Student: What is the target, and where does the binder sit?

Tutor: It is 2,3,4,5-tetrahydropyridine-2,6-dicarboxylate N-acetyltransferase. The site combines a largely hydrophobic patch of strands and loops with a neighbouring helical stretch.

Student: The target sequence is MALIKSVRGFDPRWGSECFFADNATIVGDVEMGNECTIWFNTVLRGDVNAIRIGNKVNIQDGSVLHTLYQKSQVHIGNNVSVGHNVTIHGATIHDNVLIGMGATVLDHVVIHNNTIIAANALVLTGTEVEPNSIYAGIPAKKVKDIDPEQTQEMIEKIANNYTMYAGWYKEEQ

The starting design, a 69-residue minibinder, is MTEREVLIAHAVEFLKYGFTADDFALVFGVVRTAELLDDIEFGLRRLAAESGDDEDREAAERQIRRLRQ

This is the structural model for those sequences.
């Protein structure tokens, strides 16, 4: 069973058909929508400010979401895939985004729709990541424009795969 | 499925939507080796052979033709 803790009078809340791995940690002012999957060794720590997550978001093994006290929040839209061992700290991520494994996304970053952050990229504080793009590197820079329809379909498929993977664990009594 | 099989499934999907093998390697942080391309080709050939969707079959065939070019 995931560690679900109330902190400072805030209880984590979620919609229908979510999956939480047994060793996931979800604390405080965290709200998420429907069909979200929160994987092994994750930490969603809404103790010092809010974390808001839309629908069909997967947060993969080892990833951490946190904020700056009184200065930043985490906002994630719909159909977002957050790869293994990602740090998202005080950033806004719009719809149909893929964040590659090992990436670090820092405070006041805004990642616009239909965008891919490559594995191990470092998105520095205050970066505005253009829609329909691939960003890569340390520090992350735009490396390519991508077709928004192509990107949306591919990202949606990846997100749906994580719903299927969660189904395997739900069936394991 | 093994981690390798999951990776190849992602690659097949990525390429099906028109991305290149170089794009996949960058986004997923993998080295573009001959072995990786062989595995991807095998996955694309399965998609082409088993798909009931003409768009998926044609996309797979296009990617097989360009995979090493």
């Amino acid at each position: 069973m995931a560690l679900i803790k109330s902190v400072r009078g805030f209880d984590p809340r979620w919609g229908s058909e979510c999956f939480f791995a047994d060793n996931a940690t979800i604390v405080g002012d965290v709200e998420m929508g429907n069909e979200c999957t929160i994987w092994f060794n994750t930490v969603l720590r809404g103790d010092v400010n809010a974390i808001r997550i839309g629908n069909k978001v997967n947060i993969q093994d080892g990833s951490v979401l946190h904020t700056l006290y009184q200065k930043s929040q985490v906002h994630i839209g719909n159909n977002v895939s957050v790869g293994h061992n990602v740090t998202i700290h005080g950033a806004t991520i719009h719809d149909n985004v893929l964040i590659g494994m090992g990436a670090t996304v820092l405070d006041h970053v805004v990642i616009h729709n239909n965008t891919i952050i490559a594995a191990n990229a470092l998105v520095l504080t205050g970066t505005e990541v253009e829609p329909n793009s691939i960003y890569a590197g340390i520090p992350a820079k735009k490396v390519k424009d991508i077709d928004p329809e192509q990107t949306q379909e591919m990202i949606e498929k990846i997100a749906n795969n994580y719903t299927m993977y969660a189904g395997w664990y739900k069936e394991e009594q | 499925m093994t981690e390798r099989e999951v990776l190849i499934a992602h690659a097949v999907e990525f390429l099906k939507y028109g991305f290149t093998a170089d794009d996949f390697a960058l986004v997923f942080g993998v080295v573009r080796t001959a072995e990786l391309l062989d595995d991807i080709e095998f996955g694309l050939r399965r998609l082409a052979a088993e798909s009931g969707d003409d768009e998926d079959r044609e996309a797979a065939e296009r990617q097989i033709r360009r995979l090493r070019q």

How do they meet?

Tutor: The structures here, and the effect of every mutation, are computed rather than measured. The binder's first helix sets E13, F14 and Y17 against the target's helical stretch, around M154. Binder loop residue F19 lies against target I116, I146, Q150 and M154. In the binder's second helix, L26 and V27 cover the hydrophobic patch, and D23 forms a salt bridge with target K144.

Student: What happens with L26I and V27W?

Tutor: The predicted effect is strongly negative, leaving no reliable pose. In the parent, our best design so far, L26 rests on target A118 and A136, while V27 meets I116 and I134 and makes a backbone hydrogen bond with A119. Tryptophan may be too large for that close approach, though either mutation could be responsible.

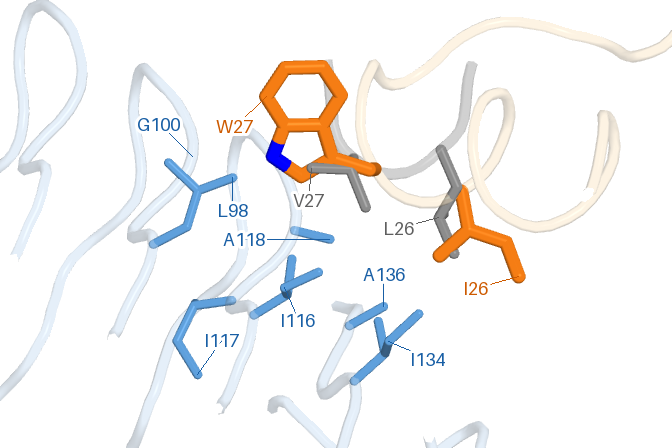
V27W and L26I near target I116, A118, I134 and A136, with old side chains gray, new ones orange and target residues blue. These views use one predicted model apiece and draw its polar contacts as dashes; a bond that most other predictions lack is treated as absent in the text.

Student: And E13N with Y17H, in the first helix?

Tutor: This variant is expected to be a stronger binder and becomes the parent. N13 keeps glutamate's contact with target K157 and adds a hydrogen bond to the M154 backbone. H17 still meets E153 and M154 but loses tyrosine's hydrogen bond with Q150, and binder F19 gains target T151. The new bond plausibly helps, although the mutations share the credit.

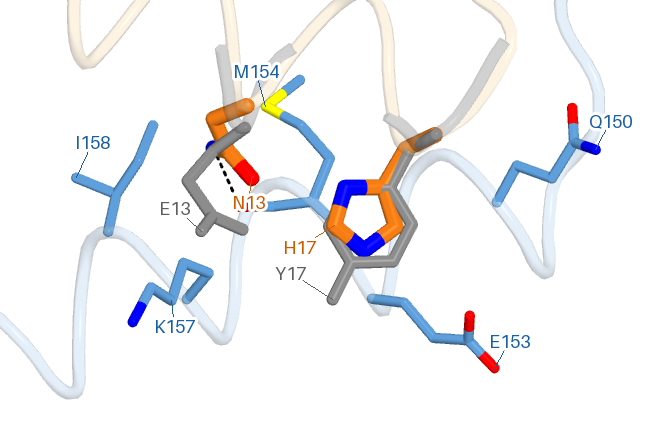
Y17H and E13N beside target Q150, E153, M154 and K157.

Student: What about K16S and G18I?

Tutor: They are predicted to be very harmful, and the binder cannot be placed with confidence. K16 has no lasting target contact and G18 only grazes target Q150, so contacts explain little. Perhaps branched isoleucine cannot adopt the loop shape that glycine allows.

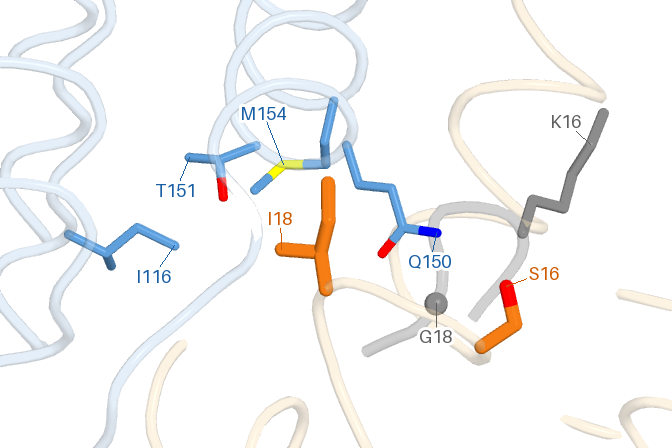
G18I and K16S laid onto the parent's pose, near target Q150, T151 and M154.

Student: How do G18Y and L26W fare?

Tutor: The predicted effect is strongly negative, with no dependable pose. Both add large rings, one in the loop and one where L26 meets target A136. Crowding at either place is plausible.

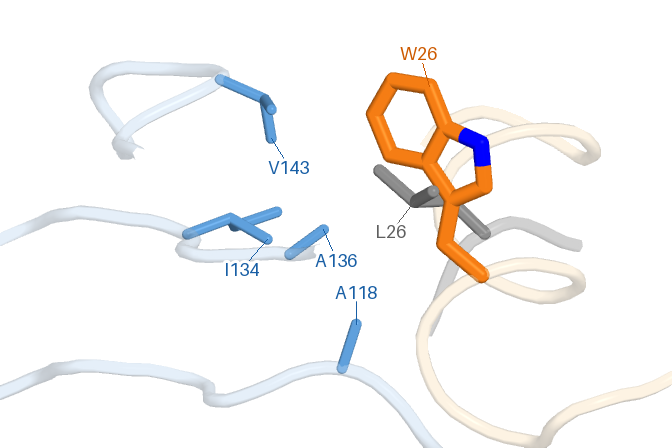
L26W beside target A118, I134, A136 and V143.

Student: What do H17G and A21V do?

Tutor: A weaker binder is expected. Position 21 stays clear of the target. G17 makes a backbone hydrogen bond with target Q150 but gives up histidine's packing against E153 and M154. N13 loses its hydrogen bond, F19 loses I116 and T151, and binder K16 approaches the like-charged target K157. The histidine ring may help seat this whole region.

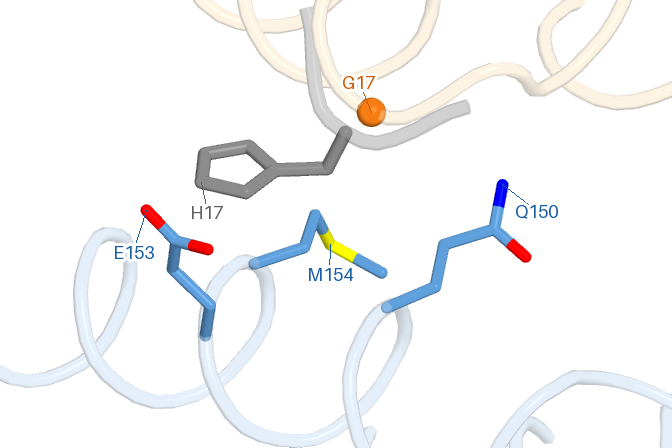
H17G beside target Q150, E153 and M154.

Student: And G18D with F19L, in the loop?

Tutor: The pair is predicted to be harmful. D18 only skims target Q150, as glycine does. Where F19 reaches I116, I146, T151 and M154, leucine keeps just M154. Binder N13 and H17 gain some packing, but the smaller side chain probably leaves a hydrophobic hollow underfilled. The added charge could also contribute.

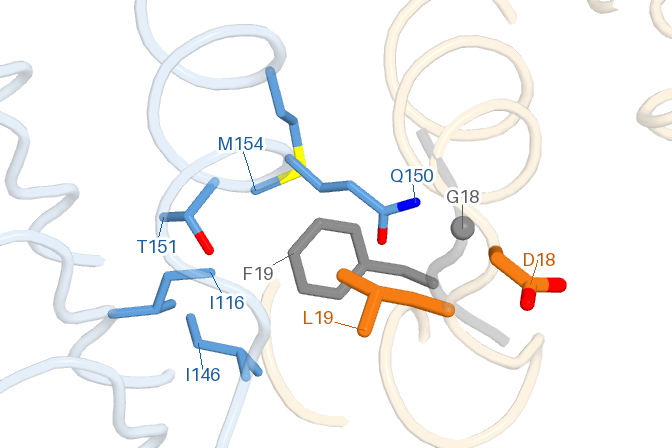
F19L and G18D near target I116, I146, Q150, T151 and M154.

Student: What about methionines in the second helix, V27M and F28M?

Tutor: This is expected to be a far weaker binder, without a credible pose. F28 merely brushes target A119, whereas V27 fits against I116 and I134. As with tryptophan, a longer side chain at 27 may push the backbones apart, though F28 could also support the binder's fold.

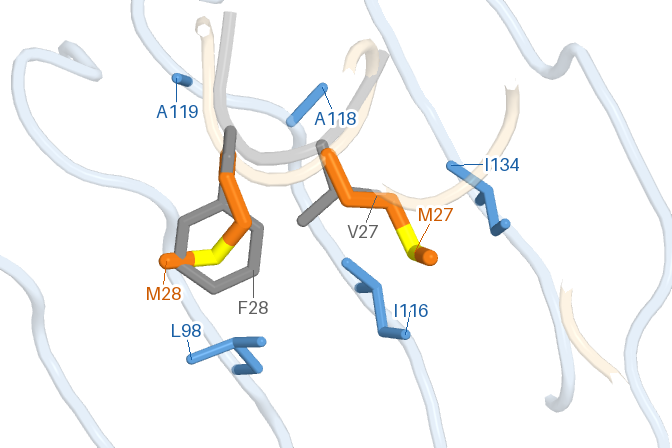
V27M and F28M near target I116, A118, A119 and I134.

Student: How about N13P and F14H?

Tutor: The predicted effect is severely negative, and no pose is convincing. Proline removes the side chain that bonds to target M154 and tends to disrupt helices. Histidine puts a polar ring against that same methionine. Either could be costly.

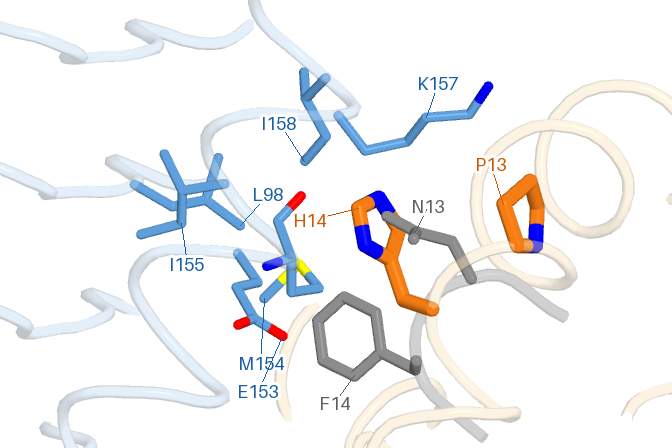
F14H and N13P laid onto the parent's pose, near target L98, M154, K157 and I158.

Student: And H17S with D23P?

Tutor: They are predicted to be very harmful, leaving the placement uncertain. Serine is probably too short to replace histidine against target E153 and M154. Proline cannot make the salt bridge with K144 and may distort the binder's second helix.

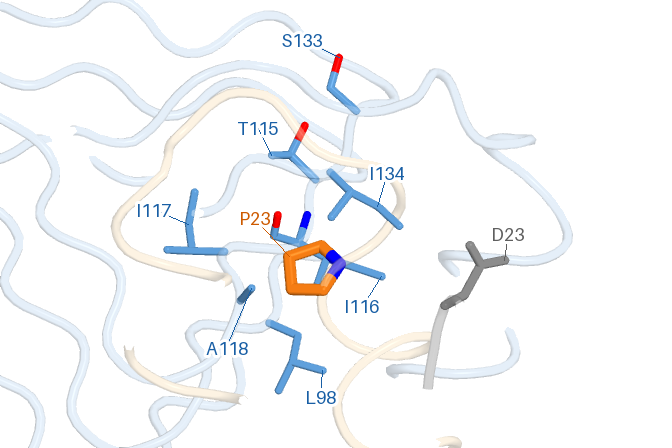
D23P laid onto the parent's pose, near target I116, A118 and I134.

Student: What do F14Y and L26Y bring?

Tutor: A much weaker binder is expected, with no trustworthy pose. The parent's F14 and L26 meet the nonpolar target residues M154 and A136. Tyrosines add bulk and hydroxyl groups that these spots may not accommodate.

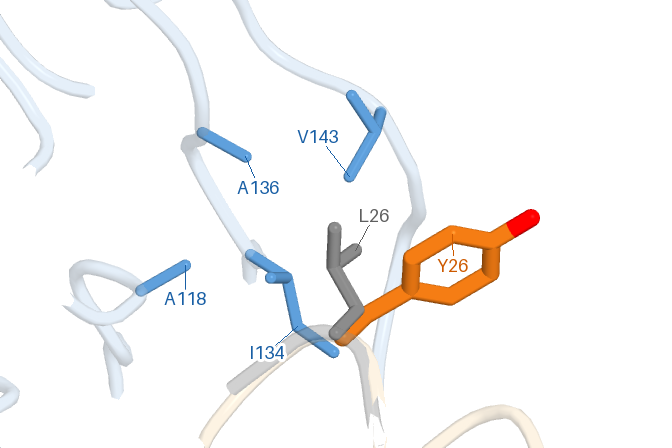
L26Y laid onto the parent's pose, near target A118, I134, A136 and V143.

Student: What does F14A do alone?

Tutor: Its predicted effect is negative. Alanine hardly reaches target M154. Binder H17 trades its M154 packing for hydrogen bonds with Q150 and E153, N13 loses its backbone partner, and F19 loses T151. Hydrophobic bulk at 14 seems to hold its neighbours in place.

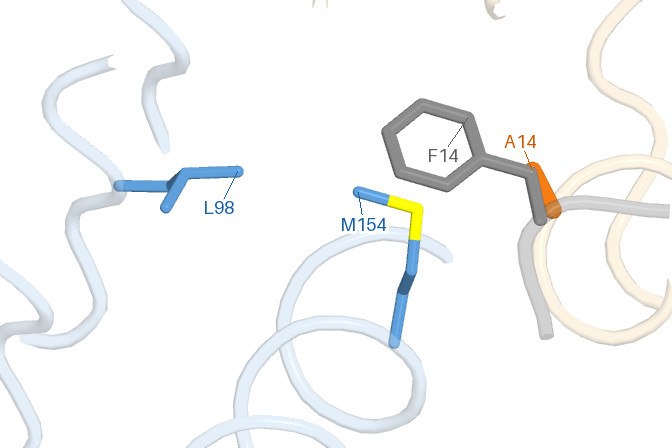
F14A beside target L98 and M154.

Student: And N13D?

Tutor: It is predicted to be harmful. Aspartate gains a salt bridge with target K157 but loses the hydrogen bond to the M154 backbone. Binder H17 picks up Q150, while F19 loses T151. Asparagine's amide can donate a hydrogen to a backbone carbonyl, which aspartate and the original glutamate cannot, and that apparently matters more than pairing charges.

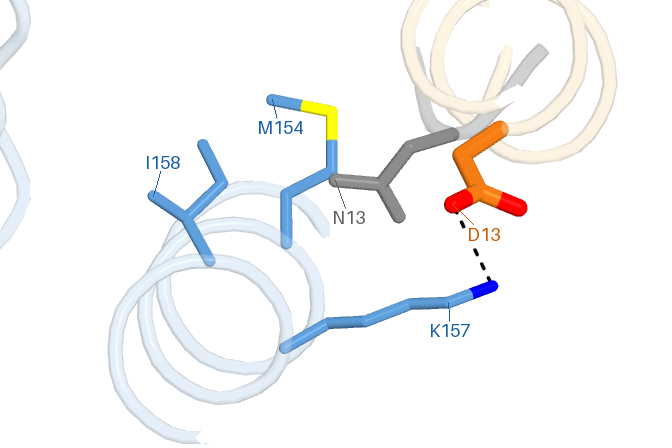
N13D beside target M154, K157 and I158.

Student: What about N13S with F28W?

Tutor: The variant is expected to be a weaker binder. W28, like phenylalanine, scarcely meets target A119, and S13 holds neither M154 nor K157. Binder F14 gains I116 and H17 bonds to Q150, but F19 loses T151. Serine is probably too short, though tryptophan's part is unresolved.

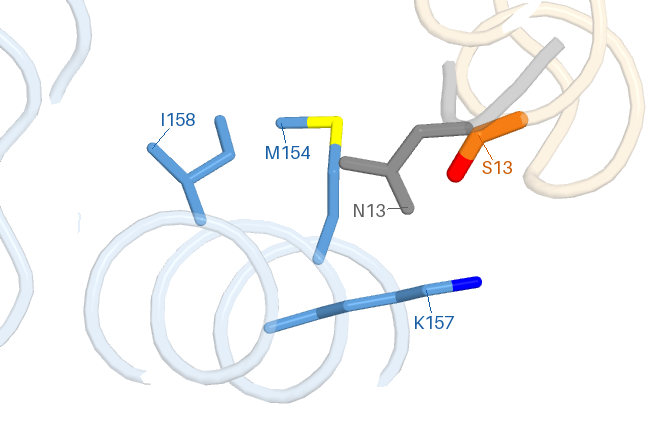
N13S beside target M154, K157 and I158.

Student: How do V6M and F14M compare with the parent?

Tutor: They are predicted to be helpful, and both carry forward. M6 reaches target Y165, where valine has no stable contact. M14 keeps phenylalanine's packing against M154, with a flexible chain that remains hydrophobic. The wider interface may explain the gain, but neither mutation appears alone.

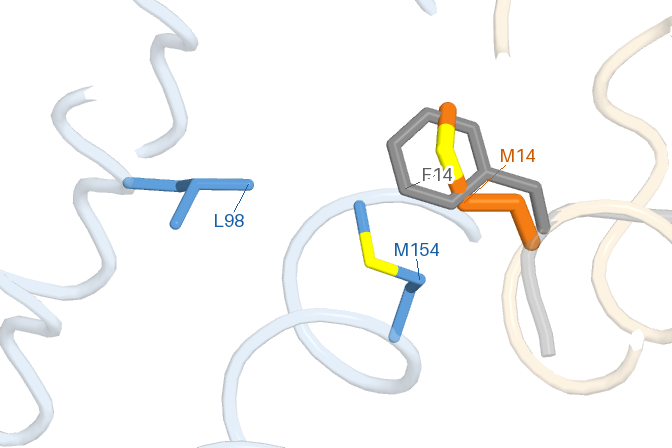
F14M beside target L98 and M154.

Student: And G18N?

Tutor: The predicted effect is positive, making this the parent. N18 touches target Q150 only lightly, as glycine does, but binder H17 now rests against Q150 too. Asparagine readily adopts glycine-like turn shapes, so it may settle the loop without the bulk of isoleucine or tyrosine or the charge of aspartate. Its own contacts do not explain the gain.

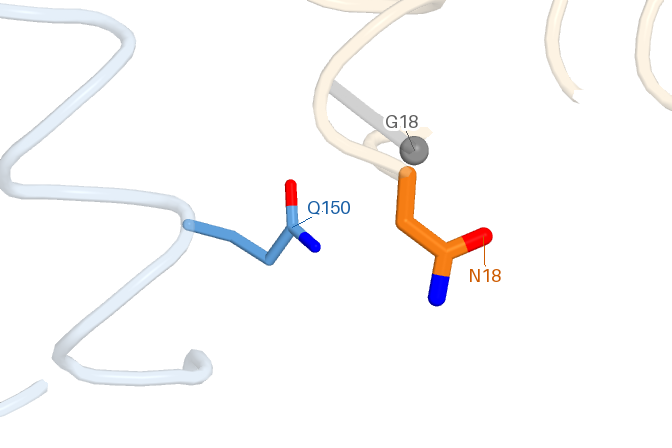
G18N beside target Q150.

Student: What about A9E and V31P?

Tutor: They are predicted to be harmless but no help, so the parent stays. Unlike alanine, E9 just reaches target Y165, and loop position 31 stays off the target with either residue. Both appear peripheral.

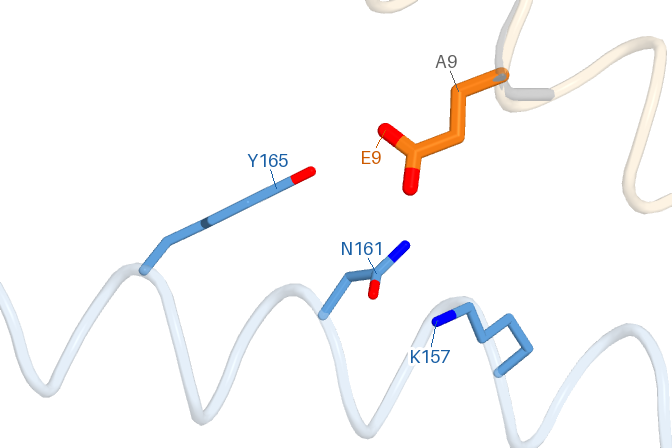
A9E near target K157, N161 and Y165.

Student: Which design is best overall?

Tutor: The one carrying V6M, E13N, F14M, Y17H and G18N. It has a confidently modelled interface and is expected to be a far stronger binder than the start. Its sequence is MTEREMLIAHAVNMLKHNFTADDFALVFGVVRTAELLDDIEFGLRRLAAESGDDEDREAAERQIRRLRQ

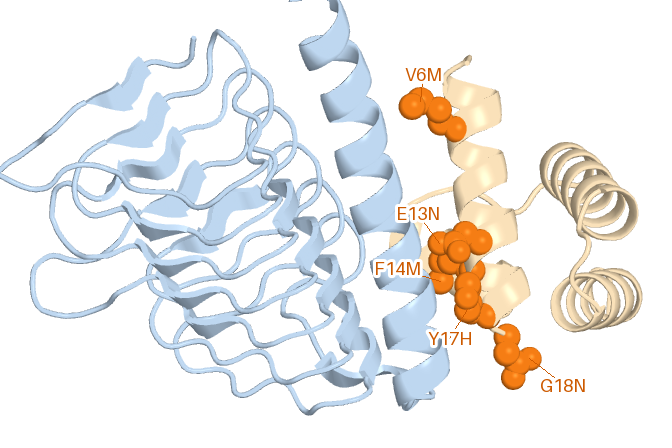
The whole final complex, with the target pale blue, the binder pale orange and side chains that differ from the start as orange spheres.

Student: So what does this target want from a binder?

Tutor: The predictions favor surrounding target M154 with a hydrophobic side chain at binder position 14, histidine at 17 and phenylalanine at 19, which also spans I116, I146 and T151. At 13 they prefer an amide that can bond to the target backbone, and asparagine also suits the loop at 18. Methionine at 6 extends the interface to Y165. The best design keeps D23 paired with target K144, and the modest aliphatic L26 and V27 against A136, I116 and I134.

They disfavor trimming 14 to alanine or putting an acid at 13. On the less certain evidence of paired mutations, they also argue against shrinking 13, 17 or 19, bulky side chains at 18, 26 or 27, polar rings at 14, and prolines in the contacting helices.